# Editing a nanobody against a PucR helix-turn-helix domain

The target was a PucR C-terminal helix-turn-helix domain-containing protein from Actinomycetes, possibly just one domain of it.

Target sequence: MAAQDERRDAQLLATLRAWLGSGFSVAQTAKALTVHVNTVGQRLARIEKLTARDLRLANTRLDLQLALHVWDILQVQTP

Starting nanobody, numbered sequentially like the target: DVQLVESGGGLVQPGGSLRLSCAASESISAGDIMAWYRQGPGEQRELVAVIRLPFLRRYADSVKGRFTISRDNAKNMVYLLMSNLRPEDTAVYYCNRFNGGPWGQGTQVTVSS

Predicted structure:
């Protein structure tokens, strides 16, 4: 995997967090990330493709909110 | 329970690369957190990498920038691409659900000149 893919992954994650946290607002997400609304739309479409999930569904939105919450408290450490 | 079978290990020189595979006997839920662990000689098993979504991954500090975890849910596969291998990466590598069990046999990775 190339370093460019890691940066793209980070951008997708940041976009998802902002979108979920803003009540699913593309406009507020774009403002929060300082990117154009078209960029947010493209990233959300990419997220739908990668997850095979429909972001319009309430169950999908809830599952992703919980997944990120659990993920955020997860620790990966070396001894 | 889902059975997980690790493969792809071997003997490699320092600086080399290997790709480990983890085959699941059944579909792995997209919501499962999948992980690679390793256990070196005389050491405790340690978490190496975790993945939940294709873009949601974390790594132990000792392997950041060198290892990449990935998953292919259509094939029920989890992978660990290891690059720039060092002698301290020598271990038996295990795939599992995060905090899951039981453990498979693992796959041995030996990095030696």
């Amino acid at each position: 995997m190339a370093a460019q893919d890691e940066r793209r992954d980070a951008q997708l994650l940041a976009t998802l967090r902002a979108w979920l946290g803003s009540g699913f607002s593309v406009a507020q997400t774009a403002k929060a990330l300082t990117v154009h609304v078209n960029t947010v739309g493209q990233r959300l479409a990419r997220i739908e493709k990668l997850t095979a999930r429909d972001l319009r569904l309430a169950n999908t939105r809830l599952d992703l909110q919980l997944a990120l919450h659990v993920w955020d408290i997860l620790q990966v450490q070396t001894p | 329970d889902v059975q997980l079978v690790e493969s792809g290990g071997g003997l490699v020189q320092p600086g080399g690369s290997l790709r480990l595979s983890c085959a699941a006997s059944e579909s792995i839920s997209a919501g499962d957190i999948m992980a690679w662990y390793r256990q070196g000689p005389g050491e405790q098993r340690e978490l190496v990498a975790v993945i939940r979504l294709p873009f949601l991954r974390r790594y132990a500090d000792s392997v950041k920038g060198r290892f990449t975890i990935s998953r292919d849910n259509a094939k029920n596969m989890v992978y660990l691409l290891m690059s720039n291998l060092r002698p301290e990466d020598t271990a038996v590598y295990y795939c599992n659900r995060f905090n899951g069990g039981p453990w498979g046999q693992g796959t041995q990775v030996t990095v030696s000149s």

All structures and binding effects described here were computed, and none was measured.

## Step 1: Leucine in place of Arg58

Leucine in place of the binder's Arg58, in CDR2, was predicted to destabilize the complex. The arginine had hydrogen-bonded to the backbone of target Trp71 and Leu74 and packed against Trp71 and Val76. Leucine's side chain cannot donate hydrogen bonds, which may be why the variant had no reliable pose. The starting design remained the reference, the best design so far.

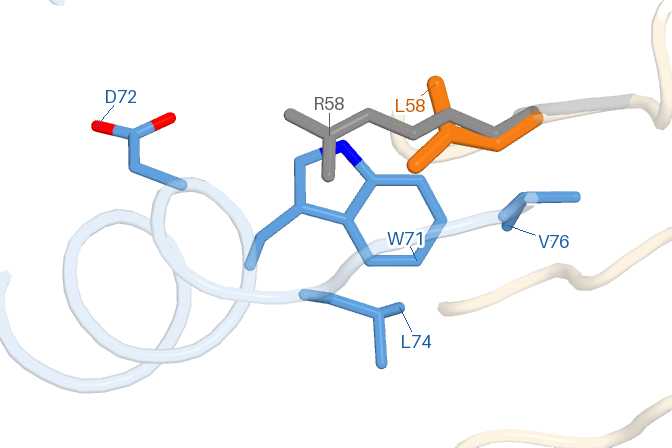
Leucine in place of Arg58, overlaid on the earlier pose near Trp71, Leu74 and Val76, with the old side chain gray, the new one orange and target residues blue. Here and below, any dashes link polar atoms that lie close in one sampled model; the text counts only contacts that most of the models share.

## Step 2: Arginine in place of Phe55, threonine in place of Arg58

Arginine in place of Phe55 and threonine in place of Arg58, both in CDR2, were predicted to destabilize the complex severely. Phe55 had rested on the target's helical residues Asp9, Leu12, Leu13, Leu16 and Ile47. The pair put a charge on that mostly greasy patch and shortened residue 58, and either could explain why no dependable pose emerged.

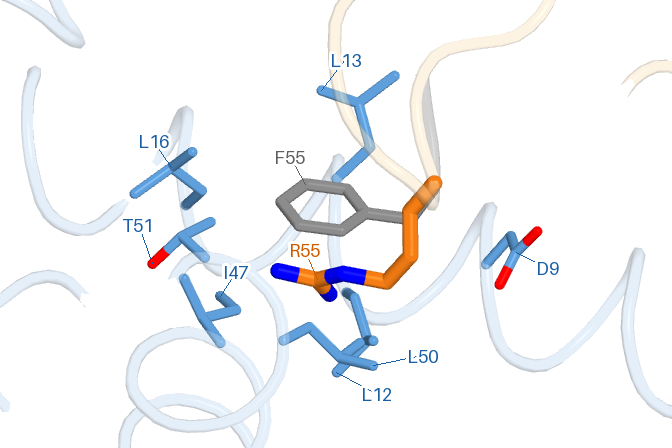
Arginine in place of Phe55, overlaid on the earlier pose beside target Leu12, Leu13, Leu16 and Ile47.

## Step 3: Methionine in place of Leu56, tryptophan in place of Arg58

The model predicted that methionine in place of Leu56, with tryptophan in place of Arg58, would destabilize the complex. The binder's Leu56, also in CDR2, had touched target Leu13, Leu68 and Trp71. Methionine is hydrophobic too but more flexible, while tryptophan cannot mimic arginine's charged tip. The pose was uncertain, and the effects could not be separated.

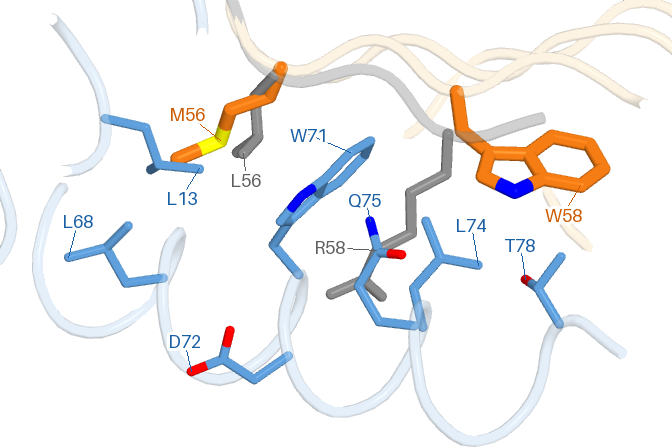
Methionine in place of Leu56 and tryptophan in place of Arg58, near target Leu13, Leu68, Trp71 and Leu74.

## Step 4: Proline in place of Phe55

Proline in place of the binder's Phe55 was predicted to destabilize the complex greatly. No trustworthy pose was found. Proline's small ring probably could not cover the target leucines as phenylalanine had, and it also constrains the backbone.

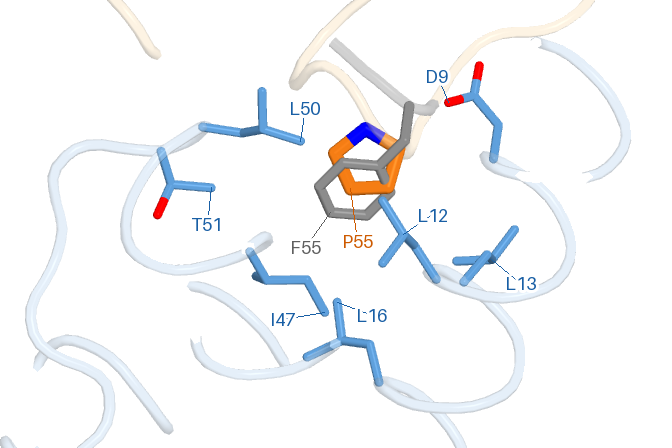
Proline in place of Phe55, with target Leu12, Leu13, Leu16 and Ile47.

## Step 5: Phenylalanine in place of Arg58

With phenylalanine in place of Arg58, the complex was predicted to be strongly destabilized. The binder could not be placed with confidence. A ring might pack against target Trp71, but it offers no hydrogen-bond donor to the nearby backbone, suggesting again that hydrophobic bulk was not enough.

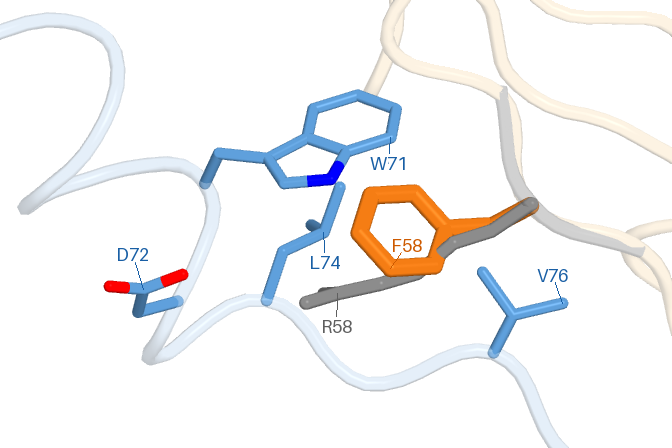
Phenylalanine in place of Arg58, overlaid on the earlier pose near target Trp71, Leu74 and Val76.

## Step 6: Aspartate in place of Phe55

Aspartate in place of the binder's Phe55 was predicted to destabilize the complex sharply. The pose was again unresolved. A short, charged side chain would likely leave the target's hydrophobic patch uncovered, and it might also repel target Asp9.

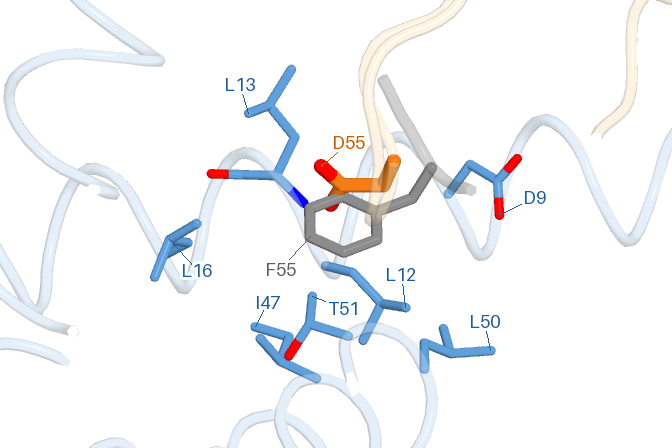
Aspartate in place of Phe55, overlaid on the earlier pose near target Asp9, Leu12, Leu13 and Ile47.

## Step 7: Leucine in place of Arg57, tyrosine in place of Phe98

Together, leucine in place of Arg57 in CDR2 and tyrosine in place of Phe98 in CDR3 were predicted to destabilize the complex. Arg57 had formed a salt bridge with target Asp9, which leucine cannot make, and Phe98 had leaned on target Leu74. No reliable pose emerged, and this step alone could not show which edit was responsible.

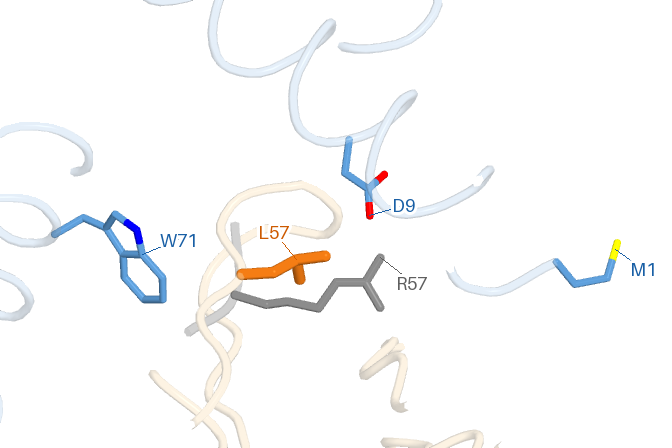
Leucine in place of Arg57, with target Met1, Asp9 and Trp71.

## Step 8: Tryptophan in place of Leu56

A large destabilization of the complex was predicted for tryptophan in place of the binder's Leu56. The leucine had fitted against target Leu13, Leu68 and Trp71. The much bigger ring may have lacked room there, though without a credible pose that remained an inference.

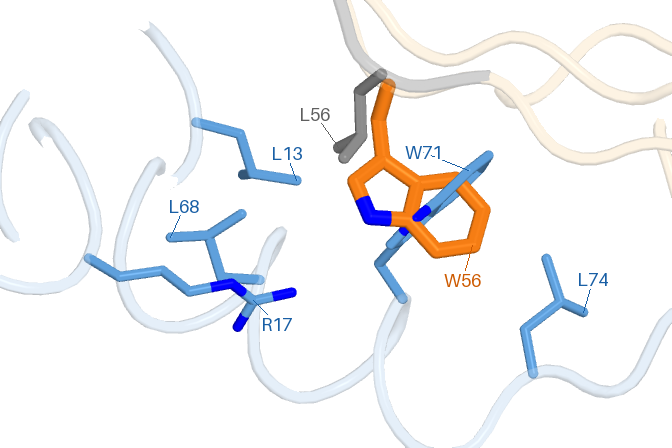
Tryptophan in place of Leu56, overlaid on the earlier pose among target Leu13, Leu68 and Trp71.

## Step 9: Arginine in place of Leu53

Arginine in place of Leu53, in CDR2, was predicted to destabilize the complex heavily. The leucine had only grazed target Thr51 and Leu64, so its contacts hardly explained the loss of a dependable pose. Perhaps the site needed leucine's shape or could not accommodate a charge. The starting design was still the reference.

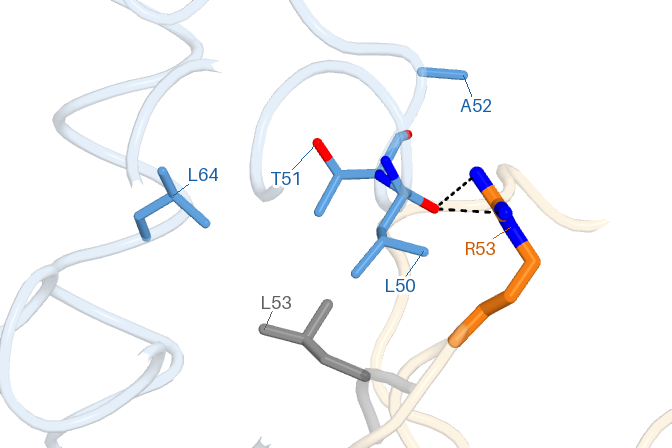
Arginine in place of Leu53, near target Leu50, Thr51 and Leu64.

## Step 10: Tyrosine in place of Phe98

On its own, tyrosine in place of the binder's Phe98 was predicted to stabilize the complex, and it entered the reference. Both rings packed against target Leu74, so the contacts did not explain the gain, although tyrosine's hydroxyl might suit the neighboring loop. The result pointed to leucine at position 57 as the likely problem in step 7.

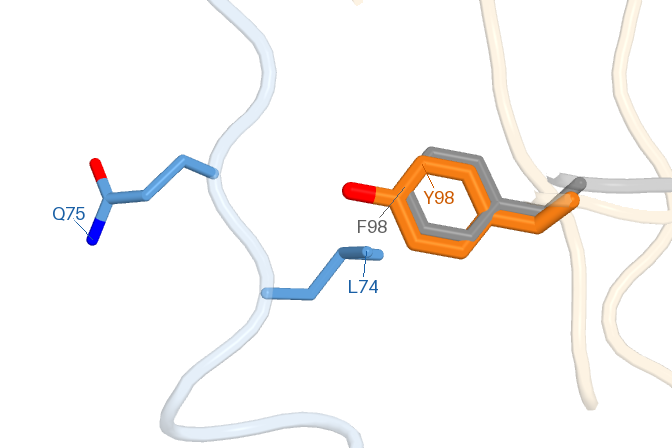
Tyrosine in place of Phe98, beside target Leu74 and Gln75.

## Step 11: Histidine in place of Arg52

Histidine in place of Arg52, in CDR2, was predicted to stabilize the complex and was carried forward. In the reference, the arginine had packed only against target Trp71, whereas histidine touched Ala67 as well. Its compact ring may have fitted this helix better, even though the binder's Ile33 lost contact with Trp71.

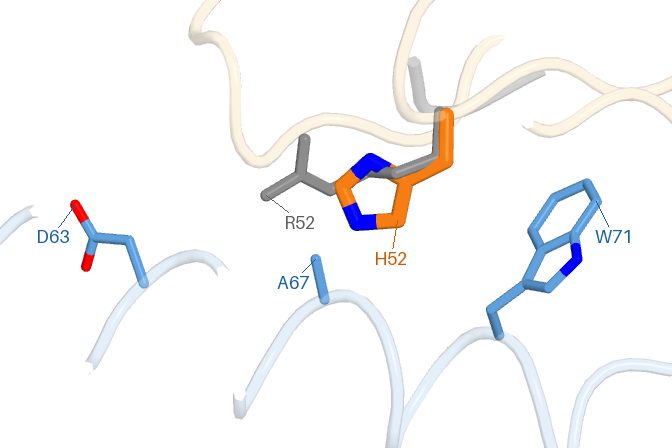
Histidine in place of Arg52, with target Asp63, Ala67 and Trp71.

## Step 12: Asparagine in place of Arg57, valine in place of Arg58

Asparagine in place of Arg57, combined with valine in place of Arg58, was predicted to destabilize the complex greatly, so neither was kept. Asn57 gave up the salt bridge to target Asp9 and merely brushed Trp71. Val58 packed against target Trp71 and Thr78 but lacked arginine's backbone hydrogen bonds.

The losses spread further. The binder's Leu47 left target Val76, its Val50 left Trp71, and its Tyr98 lost a hydrogen bond that the reference had by then formed with the Gln75 backbone.

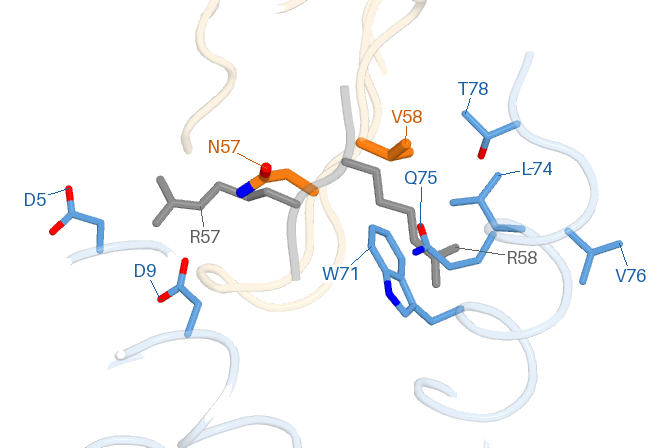
Asparagine in place of Arg57 and valine in place of Arg58, near target Asp9, Trp71, Val76 and Thr78.

## Step 13: Proline in place of Ile33, serine in place of Pro54

Proline in place of Ile33 in CDR1 and serine in place of Pro54 in CDR2 were predicted to stabilize the complex, giving a new reference. Pro33 kept isoleucine's contact with target Leu74. Ser54 still packed against target Leu50 and also hydrogen-bonded to its backbone, where proline had no donor to offer.

Elsewhere, the binder's His52 gained a hydrogen bond to the target's Ala67 backbone, and its Ala30 and Leu53 settled against Thr51, while its Phe55 lost touch with Leu16. The loops may have seated better overall, but neither edit could be credited alone.

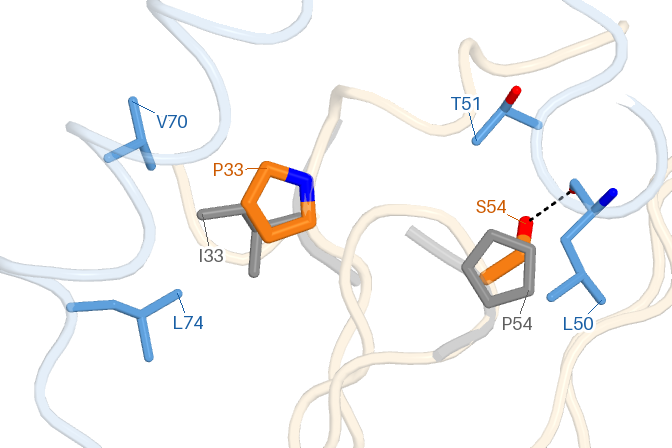
Proline in place of Ile33 and serine in place of Pro54, with target Leu50, Thr51, Val70 and Leu74.

## Step 14: Phenylalanine in place of Ser29 and of Tyr98

Phenylalanine in place of both Ser29, in CDR1, and Tyr98 was predicted to destabilize the complex, and the reference stood. Phe29 packed against target Arg53 and Asp63, where serine had only skimmed Arg53. Phe98 kept target Leu74 and reached Thr78, but lost the hydrogen bond to the Gln75 backbone.

The binder's Pro33, Leu47 and Arg58 found new packing partners, while Leu47, Val50 and Leu53 lost target Val76, Trp71 and Leu64, respectively. The outcome fitted the earlier preference for tyrosine, leaving Phe29's own effect unknown.

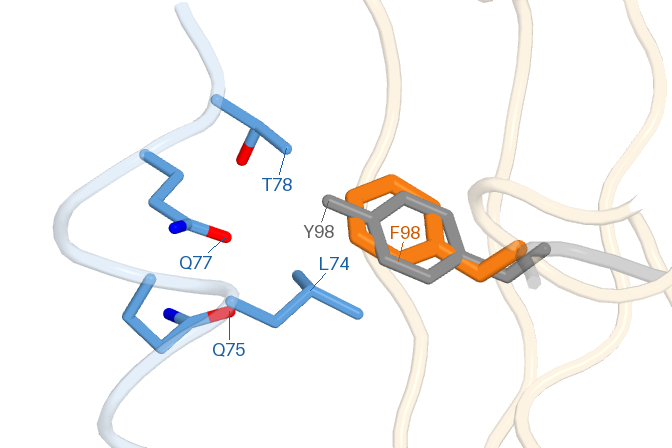
Phenylalanine in place of Tyr98, near target Leu74, Gln75 and Thr78.

## Step 15: Isoleucine in place of Leu53

Isoleucine in place of the binder's Leu53 was predicted to destabilize the complex severely and was dropped. Leucine had by now packed against target Thr51, Leu64 and Ala67, and isoleucine retained only Ala67. The binder also lost Ala30's contact with Thr51, Phe55's with Asp9, and Asn73's hydrogen bond to the Leu50 backbone. Isoleucine branches closer to the main chain, so shape probably mattered as well as hydrophobicity.

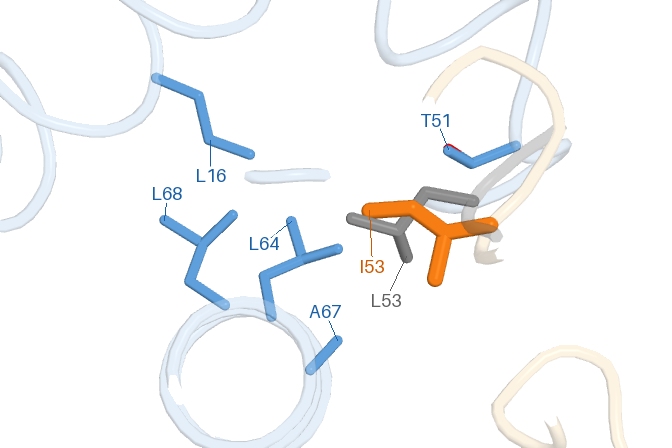
Isoleucine in place of Leu53, among target Thr51, Leu64 and Ala67.

## Step 16: Valine, tyrosine, asparagine and lysine in place of Ala30, Gly31, Ser54 and Arg57

Valine in place of Ala30, tyrosine in place of Gly31, asparagine in place of Ser54 and lysine in place of Arg57 were together predicted to stabilize the complex. All entered the reference.

In CDR1, Val30 stayed on target Thr51, and Tyr31 packed against target Arg53 and Asp63, where glycine had made no lasting contact. Asn54 preserved serine's packing and backbone hydrogen bond with target Leu50. Lys57 only brushed target Asp9 and Trp71, losing the salt bridge, and the binder's Asn73 lost its hydrogen bond to Leu50. The tyrosine's added surface was a plausible source of the gain, but it was never tested alone.

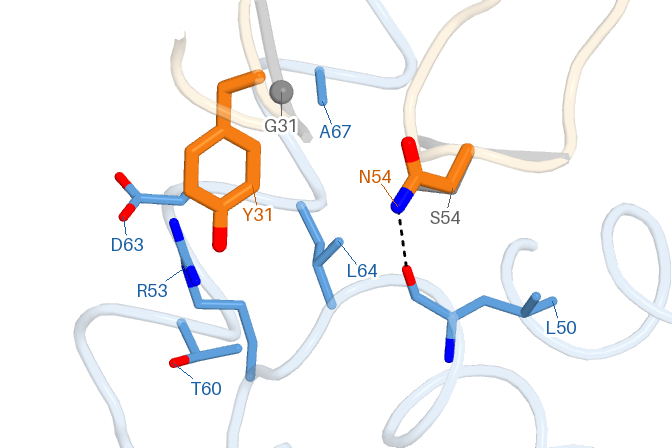
Tyrosine in place of Gly31 and asparagine in place of Ser54, with target Leu50, Arg53 and Asp63.

## Step 17: Aspartate in place of Leu56

The prediction for aspartate in place of the binder's Leu56 was a strongly destabilized complex, so the reference was unchanged. No reliable pose was found. Leucine had nestled against target Leu13 and Trp71, where a carboxylate would probably shed water without finding a partner.

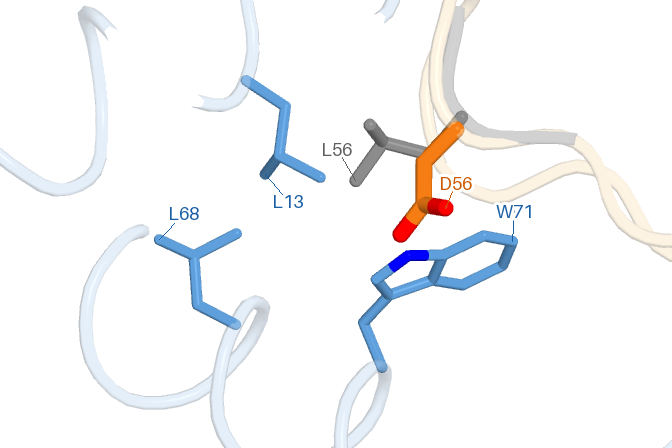
Aspartate in place of Leu56, overlaid on the earlier pose near target Leu13, Leu68 and Trp71.

## Step 18: Tryptophan in place of Phe55, histidine in place of Arg58

Tryptophan in place of Phe55, with histidine in place of Arg58, was predicted to destabilize the complex greatly, and neither was adopted. The pose was uncertain. Tryptophan may have crowded phenylalanine's site on target Asp9, Leu12, Leu13, Ile47 and Leu50, or histidine may have fallen short of the Trp71 and Leu74 backbone.

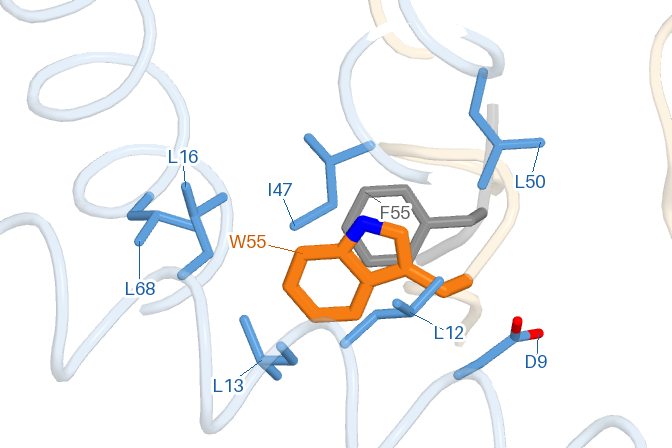
Tryptophan in place of Phe55, overlaid on the earlier pose beside target Leu12, Leu13, Ile47 and Leu50.

## The final design

The best design came from step 16. It had a confidently modelled interface and was predicted to form a far more stable complex than the start. Its changed residues were Val30, Tyr31, Pro33, His52, Asn54, Lys57 and Tyr98.

Final sequence: DVQLVESGGGLVQPGGSLRLSCAASESISVYDPMAWYRQGPGEQRELVAVIHLNFLKRYADSVKGRFTISRDNAKNMVYLLMSNLRPEDTAVYYCNRYNGGPWGQGTQVTVSS

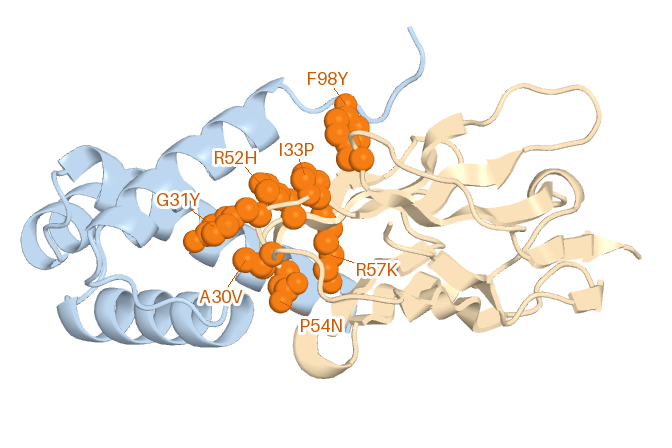
The whole final complex, with the target pale blue, the binder pale orange and side chains that differ from the start as orange spheres.

## What this target wants from a binder

The predictions favored a closely fitted hydrophobic center in CDR2: Phe55 on target Leu12, Leu13, Ile47 and Leu50, Leu56 on Leu13 and Trp71, and Leu53 on Leu64 and Ala67. They argued against charge at these binder positions, and against proline at 55, extra bulk at 56 or isoleucine at 53.

Around that center, they favored side chains able to hydrogen-bond to the target's backbone. Arg58 reached target Trp71 and Leu74, and every variant replacing it fared worse. His52 bonded to target Ala67 and Tyr98 to Gln75, and each was predicted to help as a single edit. Serine or asparagine at binder position 54 bonded to target Leu50, though both arrived alongside other edits.

Support was also indirect for the CDR1 contacts: Val30 on target Thr51, Tyr31 on Arg53 and Asp63, and Pro33 on Leu74. The binder's Leu47, Val50 and Asp61, never edited, completed the interface around target Trp71 to Gln77. At binder position 57, the favored designs kept a positive charge, although the salt bridge to target Asp9 appeared dispensable.